# Editing a helical minibinder against an HNH nuclease domain

A tryptophan on one of its helices was the most distinctive residue of the site on this HNH nuclease domain-containing protein. Beside it lay a lysine, an alanine and loops bearing methionine, asparagine, arginine and leucine.

Target: MAKSRRAKACDISQAVKAKVWERDQHRCIFCGSAVNVMPNAHVVPASDGGMGIEENIITACTRLAENDCHFRFDNGTKEERAAMYAQARAHLKQFYPNLENIEVRYKKYRF

Starting 84-residue binder: SRRSRRRYRRLLRRAKRILRRILRAGRDPGESSALSREIKELKEDIQQEIEREKRRGGSLVPRLEELREEIEFVDFLKKEKFEQ

Co-folded model of the target and the binder:
């Protein structure tokens, strides 16, 4: 049937992907590779309600790339994920100085 | 299965080659036509593989659907580069 409002909010539109792609200069923000990269990695995961907005999406290398940084970001050790999360936040803060005030998780309207 | 994983890897490699060509190509009309044809063919092959995998009850459907979404972005990039 139709997607829920939460699922739709976590999907990434082509417009957002294009913005993220250009923001990240067509390169993985973790390793700098231009090989096999996609602008589709959620910093706060979609499973945790992370929305598909440019403040929550980054470009990372994936699959046939040497580093597969998207996989590592999602599935690495606790220490590796924490370090990569800090790196992603630092990257995003360069573009969105008020990042701490931006709600990236889907929230139902109250009142 | 090993055959399904092999077919998935081949589809992924085709997508990678297309993206590389888009990023490195000049604005050659002949290359634009070839890329459009290859993207269309790849979309069709991905959809066929999704249907095959669903019929077999295989575990690769989510990965194939992810690839389908990625090829849509590749198509978007091709259009942005070669069309005003």

All structures and outcomes here were computed, not measured by experiment. The binder met the target with helices 1 and 3. Each mutant was built on and compared with the template, the best design up to that point.

## L23I, E66D, F73L

Binder L23 rested on target W21, E66 formed a salt bridge with target R63, and F73 lay against target K17, W21, M38 and P39. The mutant scored far below the template and had no reliable pose. Losing the broadly contacting ring was a plausible cause, though no edit was isolated.

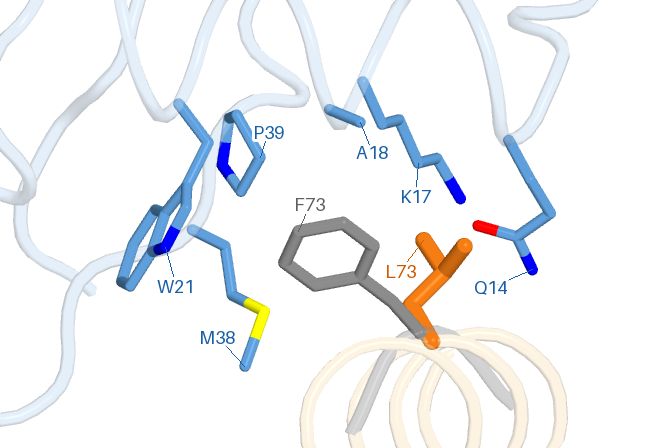
F73L overlaid on the template's pose near target K17, W21, M38 and P39, with the old side chain gray, the new one orange and target residues blue. Each close-up shows one of several predicted models, with close polar atoms joined by dashes; the text goes by what most predictions agree on, which may be fewer bonds.

## F76L

On helix 3, binder F76 covered target Q14 and A18. Leucine alone dropped the score far below the template's, leaving no dependable pose. A flat ring probably covered this shallow surface better than a branched chain could.

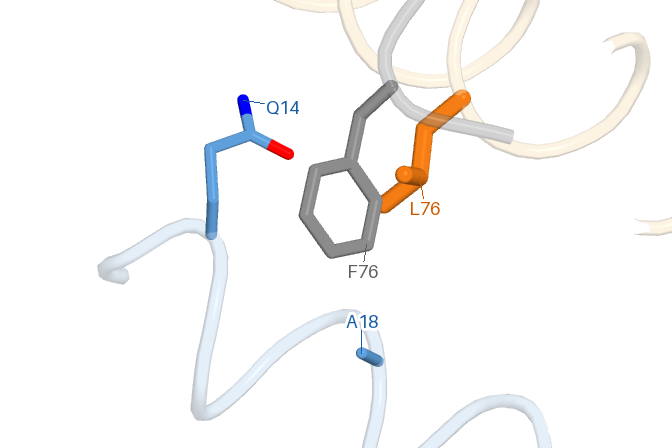
F76L beside target Q14 and A18.

## K16V, R63D, F76Y

Binder K16 touched target N36, binder R63 had no steady contact, and F76 covered target Q14 and A18. This mutant scored far above the template and replaced it. V16 still met N36, Y76 sat on A18, and D63 grazed the target's R63. Reversing a positive charge near that arginine may have helped, but the three edits shared the credit.

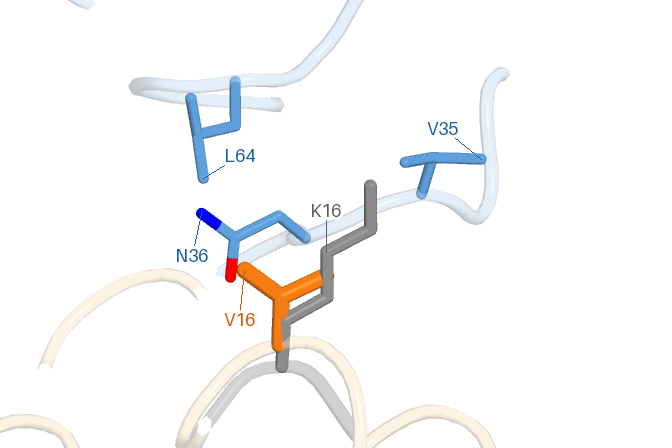
K16V near target V35, N36 and L64.

## L12F, E72Q

Binder L12 leaned on target R63 and L64, while E72 only brushed target Q14. The pair scored far below the template. The pose shifted, F12 moved to target N36 and T62, and binder Y76 lost A18. Since Q72 still only brushed Q14, bulk at position 12 seemed the likelier problem.

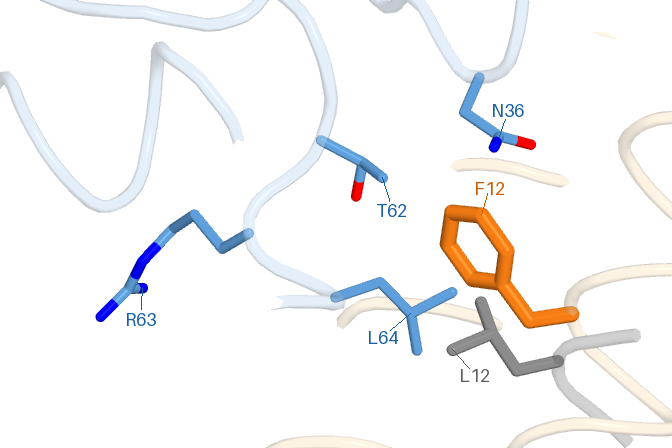
L12F among target N36, T62, R63 and L64.

## F73N, L77V

Binder F73 lay against target K17, W21 and P39, and L77 also met W21. The score fell far below the template's, and no credible pose emerged. Both edits removed nonpolar surface facing the tryptophan, which probably undermined that patch.

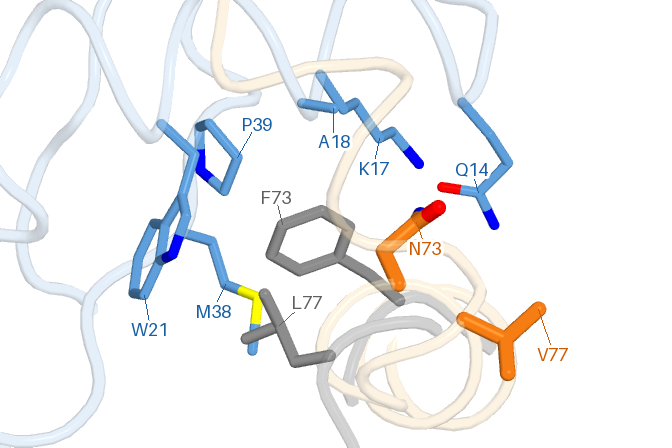
F73N and L77V overlaid on the template's pose near target K17, W21 and P39.

## E70Q

Binder E70 touched target M38 and paired with target R63. Its neutral counterpart scored above the template and was carried forward. Q70 kept M38 and hydrogen-bonded to target N36, while binder E69 gained a salt bridge to K17 and L19 reached W21. An amide may have suited the methionine's surroundings better than an acid.

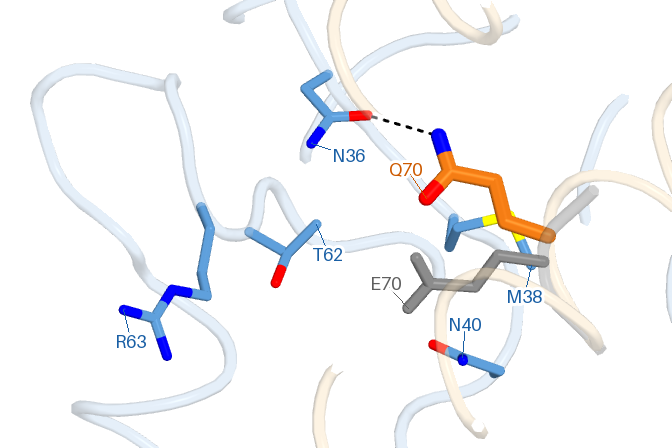
E70Q near target N36, M38 and R63.

## L12E, D63L, L77V

Binder L12 contacted target R63 and L64, D63 now formed a salt bridge with that arginine, and L77 rested on target W21. Together the edits scored far below the template. All three contacts faded, and the pose shifted, taking binder E69 out of its K17 salt bridge and near the like-charged target D11. Each edit removed a favorable pairing, so any could have contributed.

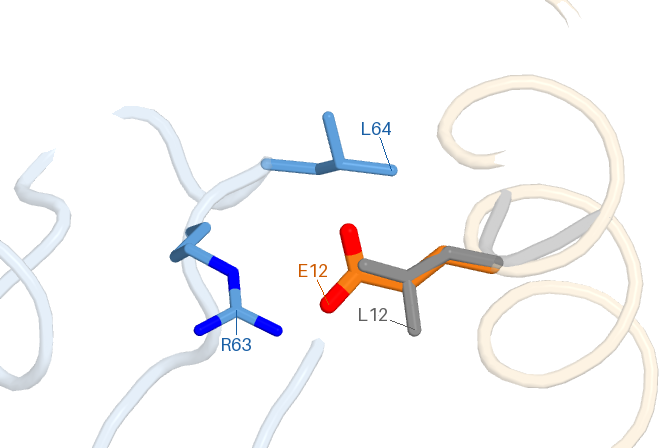
L12E near target R63 and L64, with the old binder overlaid on the new pose.

## S4A, L12V, L23A

On helix 1, S4 had no steady contact, L12 met target R63 and L64, and L23 grazed target H26. The result was a score below the template's. V12 only skimmed target N36 and L64, and A23 had no lasting contact. Two shorter side chains may have loosened this helix's fit.

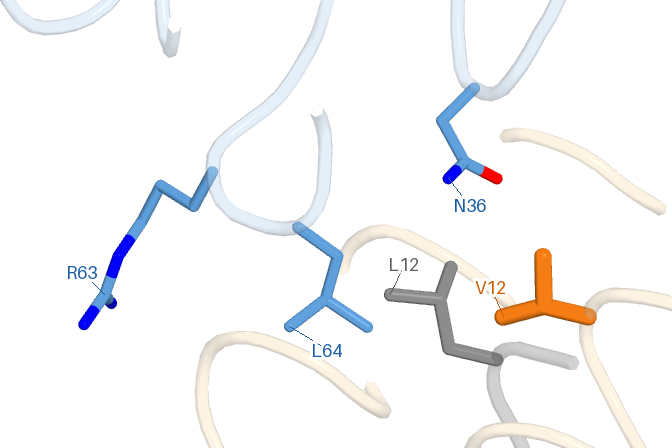
L12V near target N36, R63 and L64.

## E69D

Binder E69 lay along target K17, formed a salt bridge with it and hydrogen-bonded to target N40. Aspartate scored below the template. It retained only a glancing contact with K17, suggesting that the charge needed glutamate's extra methylene to reach its partners.

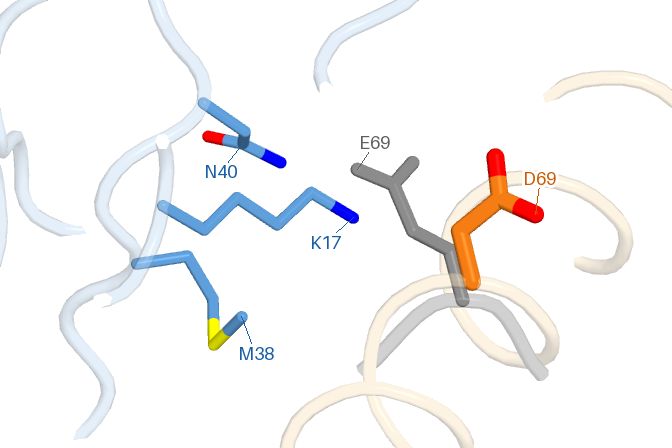
E69D beside target K17, M38 and N40.

## L23A, D63E

Binder L23 grazed target H26, and D63 paired with target R63. This combination scored below the template. A23 lost contact, and E63 merely brushed the arginine despite keeping the charge. The lost salt bridge may have mattered, but L23A had now appeared in two losing mutants and was also suspect.

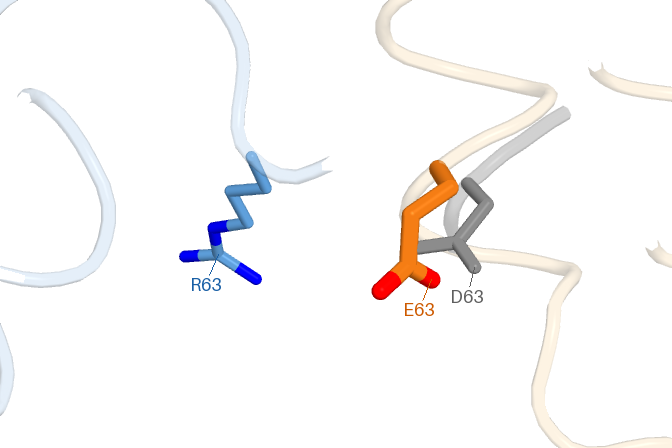
D63E beside target R63.

## Y8W, E69P, E72I

Binder Y8 rested on target R63, E69 engaged target K17 and N40, and E72 brushed target Q14. The mutant landed far below the template, without a trustworthy pose. Proline was the leading suspect, since it removed the acid and tends to break helices.

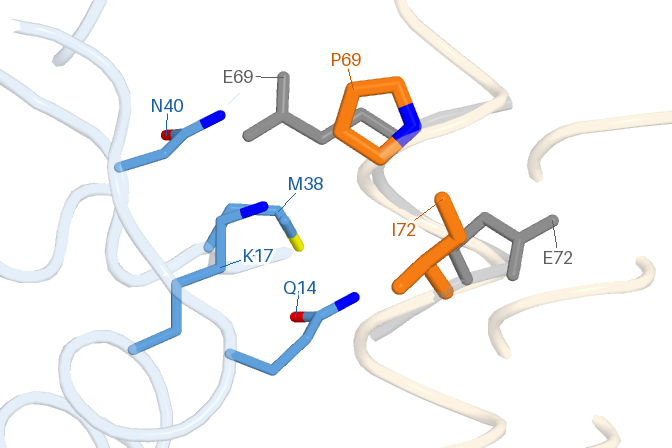
E69P and E72I overlaid on the template's pose near target Q14, K17 and N40.

## Q70R

Binder Q70 hydrogen-bonded to target N36 and touched M38. Arginine scored about level with the template and was not kept. It lay against both residues and hydrogen-bonded to the backbone of target V37. This position apparently accepted either an amide or a long basic chain.

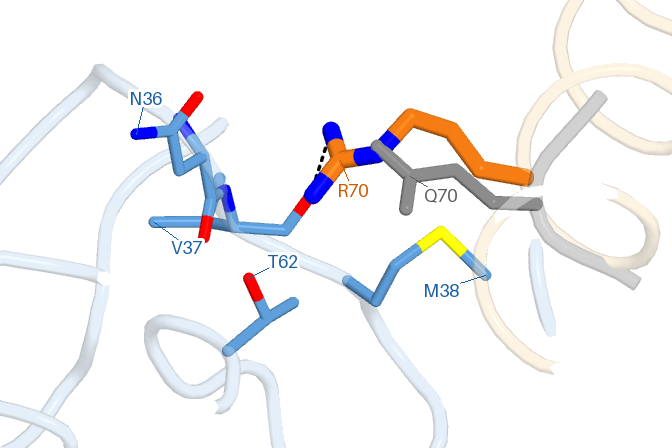
Q70R near target N36, V37 and M38.

## L12V, L67A

Binder L12 contacted target R63 and L64, whereas L67, on helix 3, had no steady contact. Scoring above the template, this mutant took its place. V12 and binder Y8 settled on L64, and binder E66 and E69 made new contacts with target N40, although Q70 lost its N36 hydrogen bond. A67 stayed off the target. L12V had earlier lost in other company, so the gain may have depended on L67A letting the helices repack.

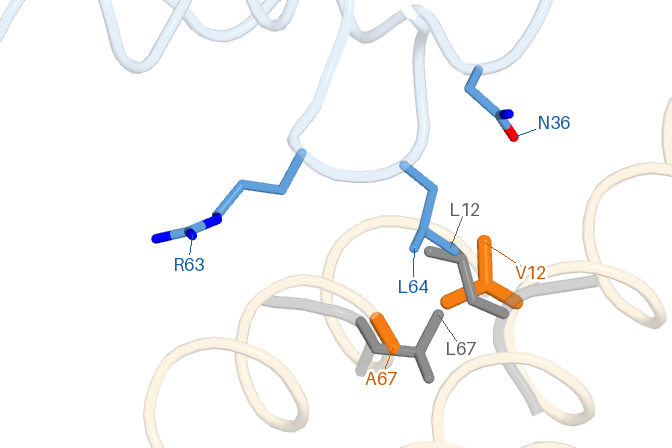
L12V and L67A, shown with target N36, R63 and L64.

## I18L, L23E, P62G

Binder I18 and P62 lacked steady contacts, and L23 grazed target H26. The score was essentially unchanged, so the template stayed. E23 hydrogen-bonded to H26, while L18 and G62 remained off the target. An exposed hydrogen bond competes with water, which might explain the lack of benefit.

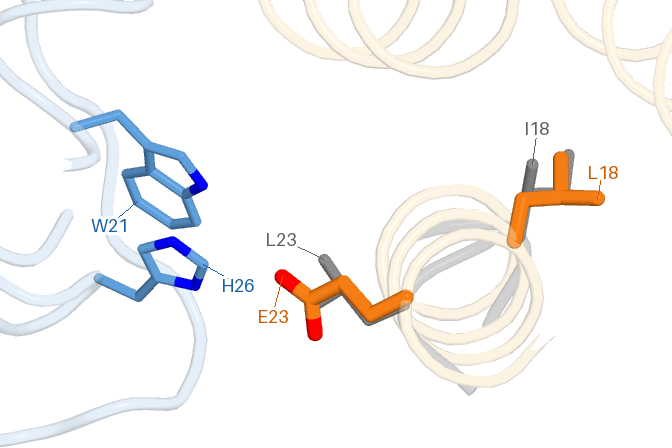
L23E and I18L, shown with target W21 and H26.

## L23E, P62G

These edits again replaced the binder leucine grazing target H26 and the noncontacting proline, this time leaving I18 alone. The mutant roughly tied with the template and was set aside. The H26 hydrogen bond returned, and the matching outcome suggested that I18L had mattered little.

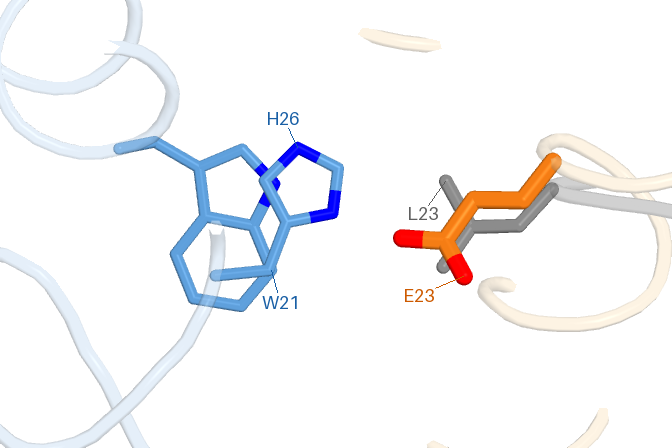
L23E near target W21 and H26.

## P62G, E80K

Binder P62 had no steady partner, and E80 skimmed target A18. Again the score stayed near that of the template, which was retained. K80 skimmed A18 just as lightly, so charge probably mattered little at this edge.

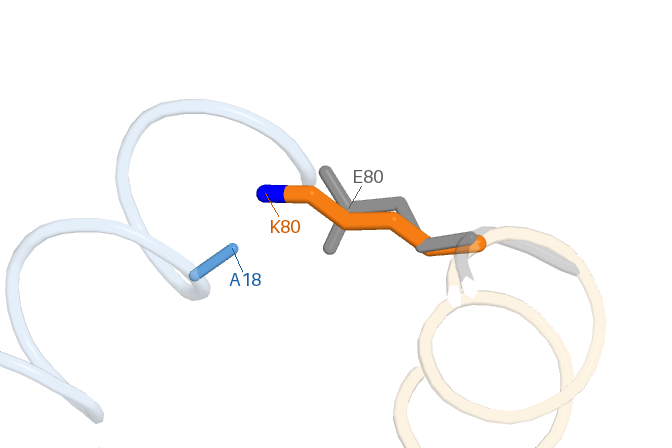
E80K beside target A18.

## F73H, E80D

Binder F73 now spanned target K17, A18, W21, M38 and P39, while E80 skimmed A18. This mutant scored far below the template and yielded no convincing pose. Because position 80 had tolerated a charge reversal, the smaller, more polar ring at 73 was the likelier cause.

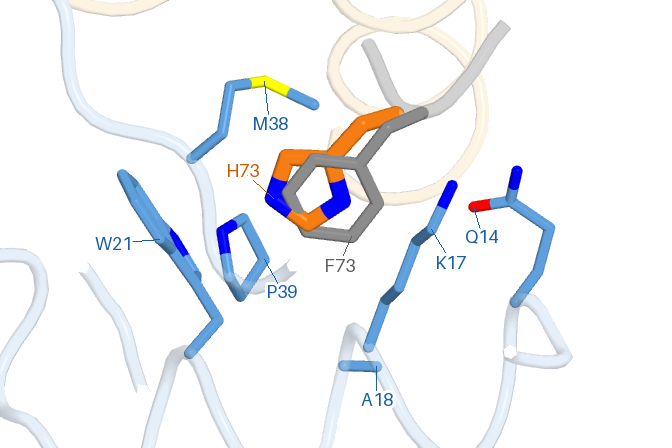
F73H overlaid on the template's pose near target K17, A18, W21, M38 and P39.

## V16I, E69V

Binder V16 brushed target N36. E69 lay against target K17, M38 and N40, with a salt bridge to the lysine and a hydrogen bond to the asparagine. The score sank far below the template's. I16 met N36 more fully, but V69 hardly reached K17 or M38, and binder E66 also lost its N40 hydrogen bond. Dismantling that polar network probably drove the decline.

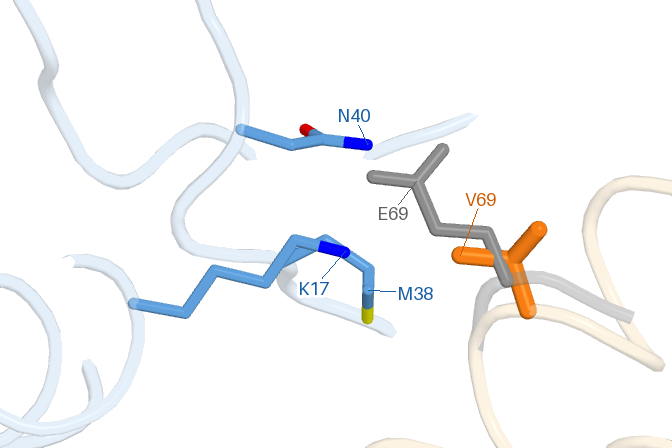
E69V beside target K17, M38 and N40.

## The resulting design

The best design carried L12V, K16V, R63D, L67A, E70Q and F76Y. It scored far above the start, with a confidently predicted interface.

Final sequence: SRRSRRRYRRLVRRAVRILRRILRAGRDPGESSALSREIKELKEDIQQEIEREKRRGGSLVPDLEEAREQIEFVDYLKKEKFEQ

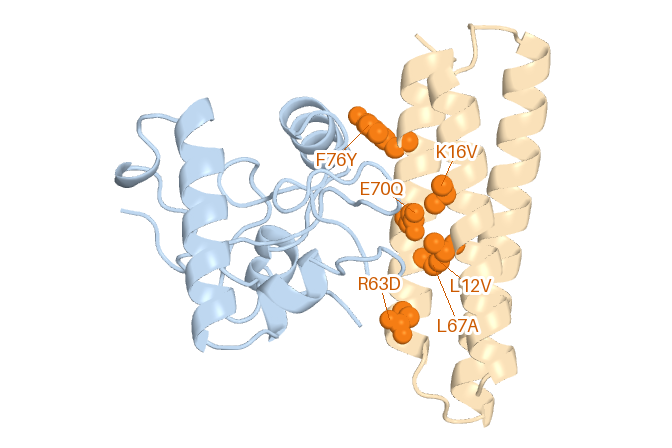
The final complex, with the target pale blue, the binder pale orange and side chains that differ from the start as orange spheres.

## What the predictions favored

The modelled interface centered on target W21 and its neighbors. The predictions favored phenylalanine at binder position 73, with L19 and L77 also against the tryptophan, and an aromatic ring at 76 over target Q14 and A18. Every mutant that replaced F73 or shortened L77 scored far below its template, though always with other edits present. Leucine at 76 did so alone.

Beside that patch, the predictions favored glutamate at binder 69, long enough to reach target K17 and N40, with E66 also bonding to N40. Glutamine or arginine was preferable to glutamate at 70, against target M38. Aspartate at binder 63, near the target's R63, was part of the largest gain but was never tested alone.

On helix 1, binder Y8, R9 and a modest aliphatic residue at 12 covered target L64. The predictions argued against shortening or neutralizing E69 and, less firmly, against phenylalanine or glutamate at 12 and alanine at 23. Peripheral edits such as L23E, P62G and E80K brought no computed gain.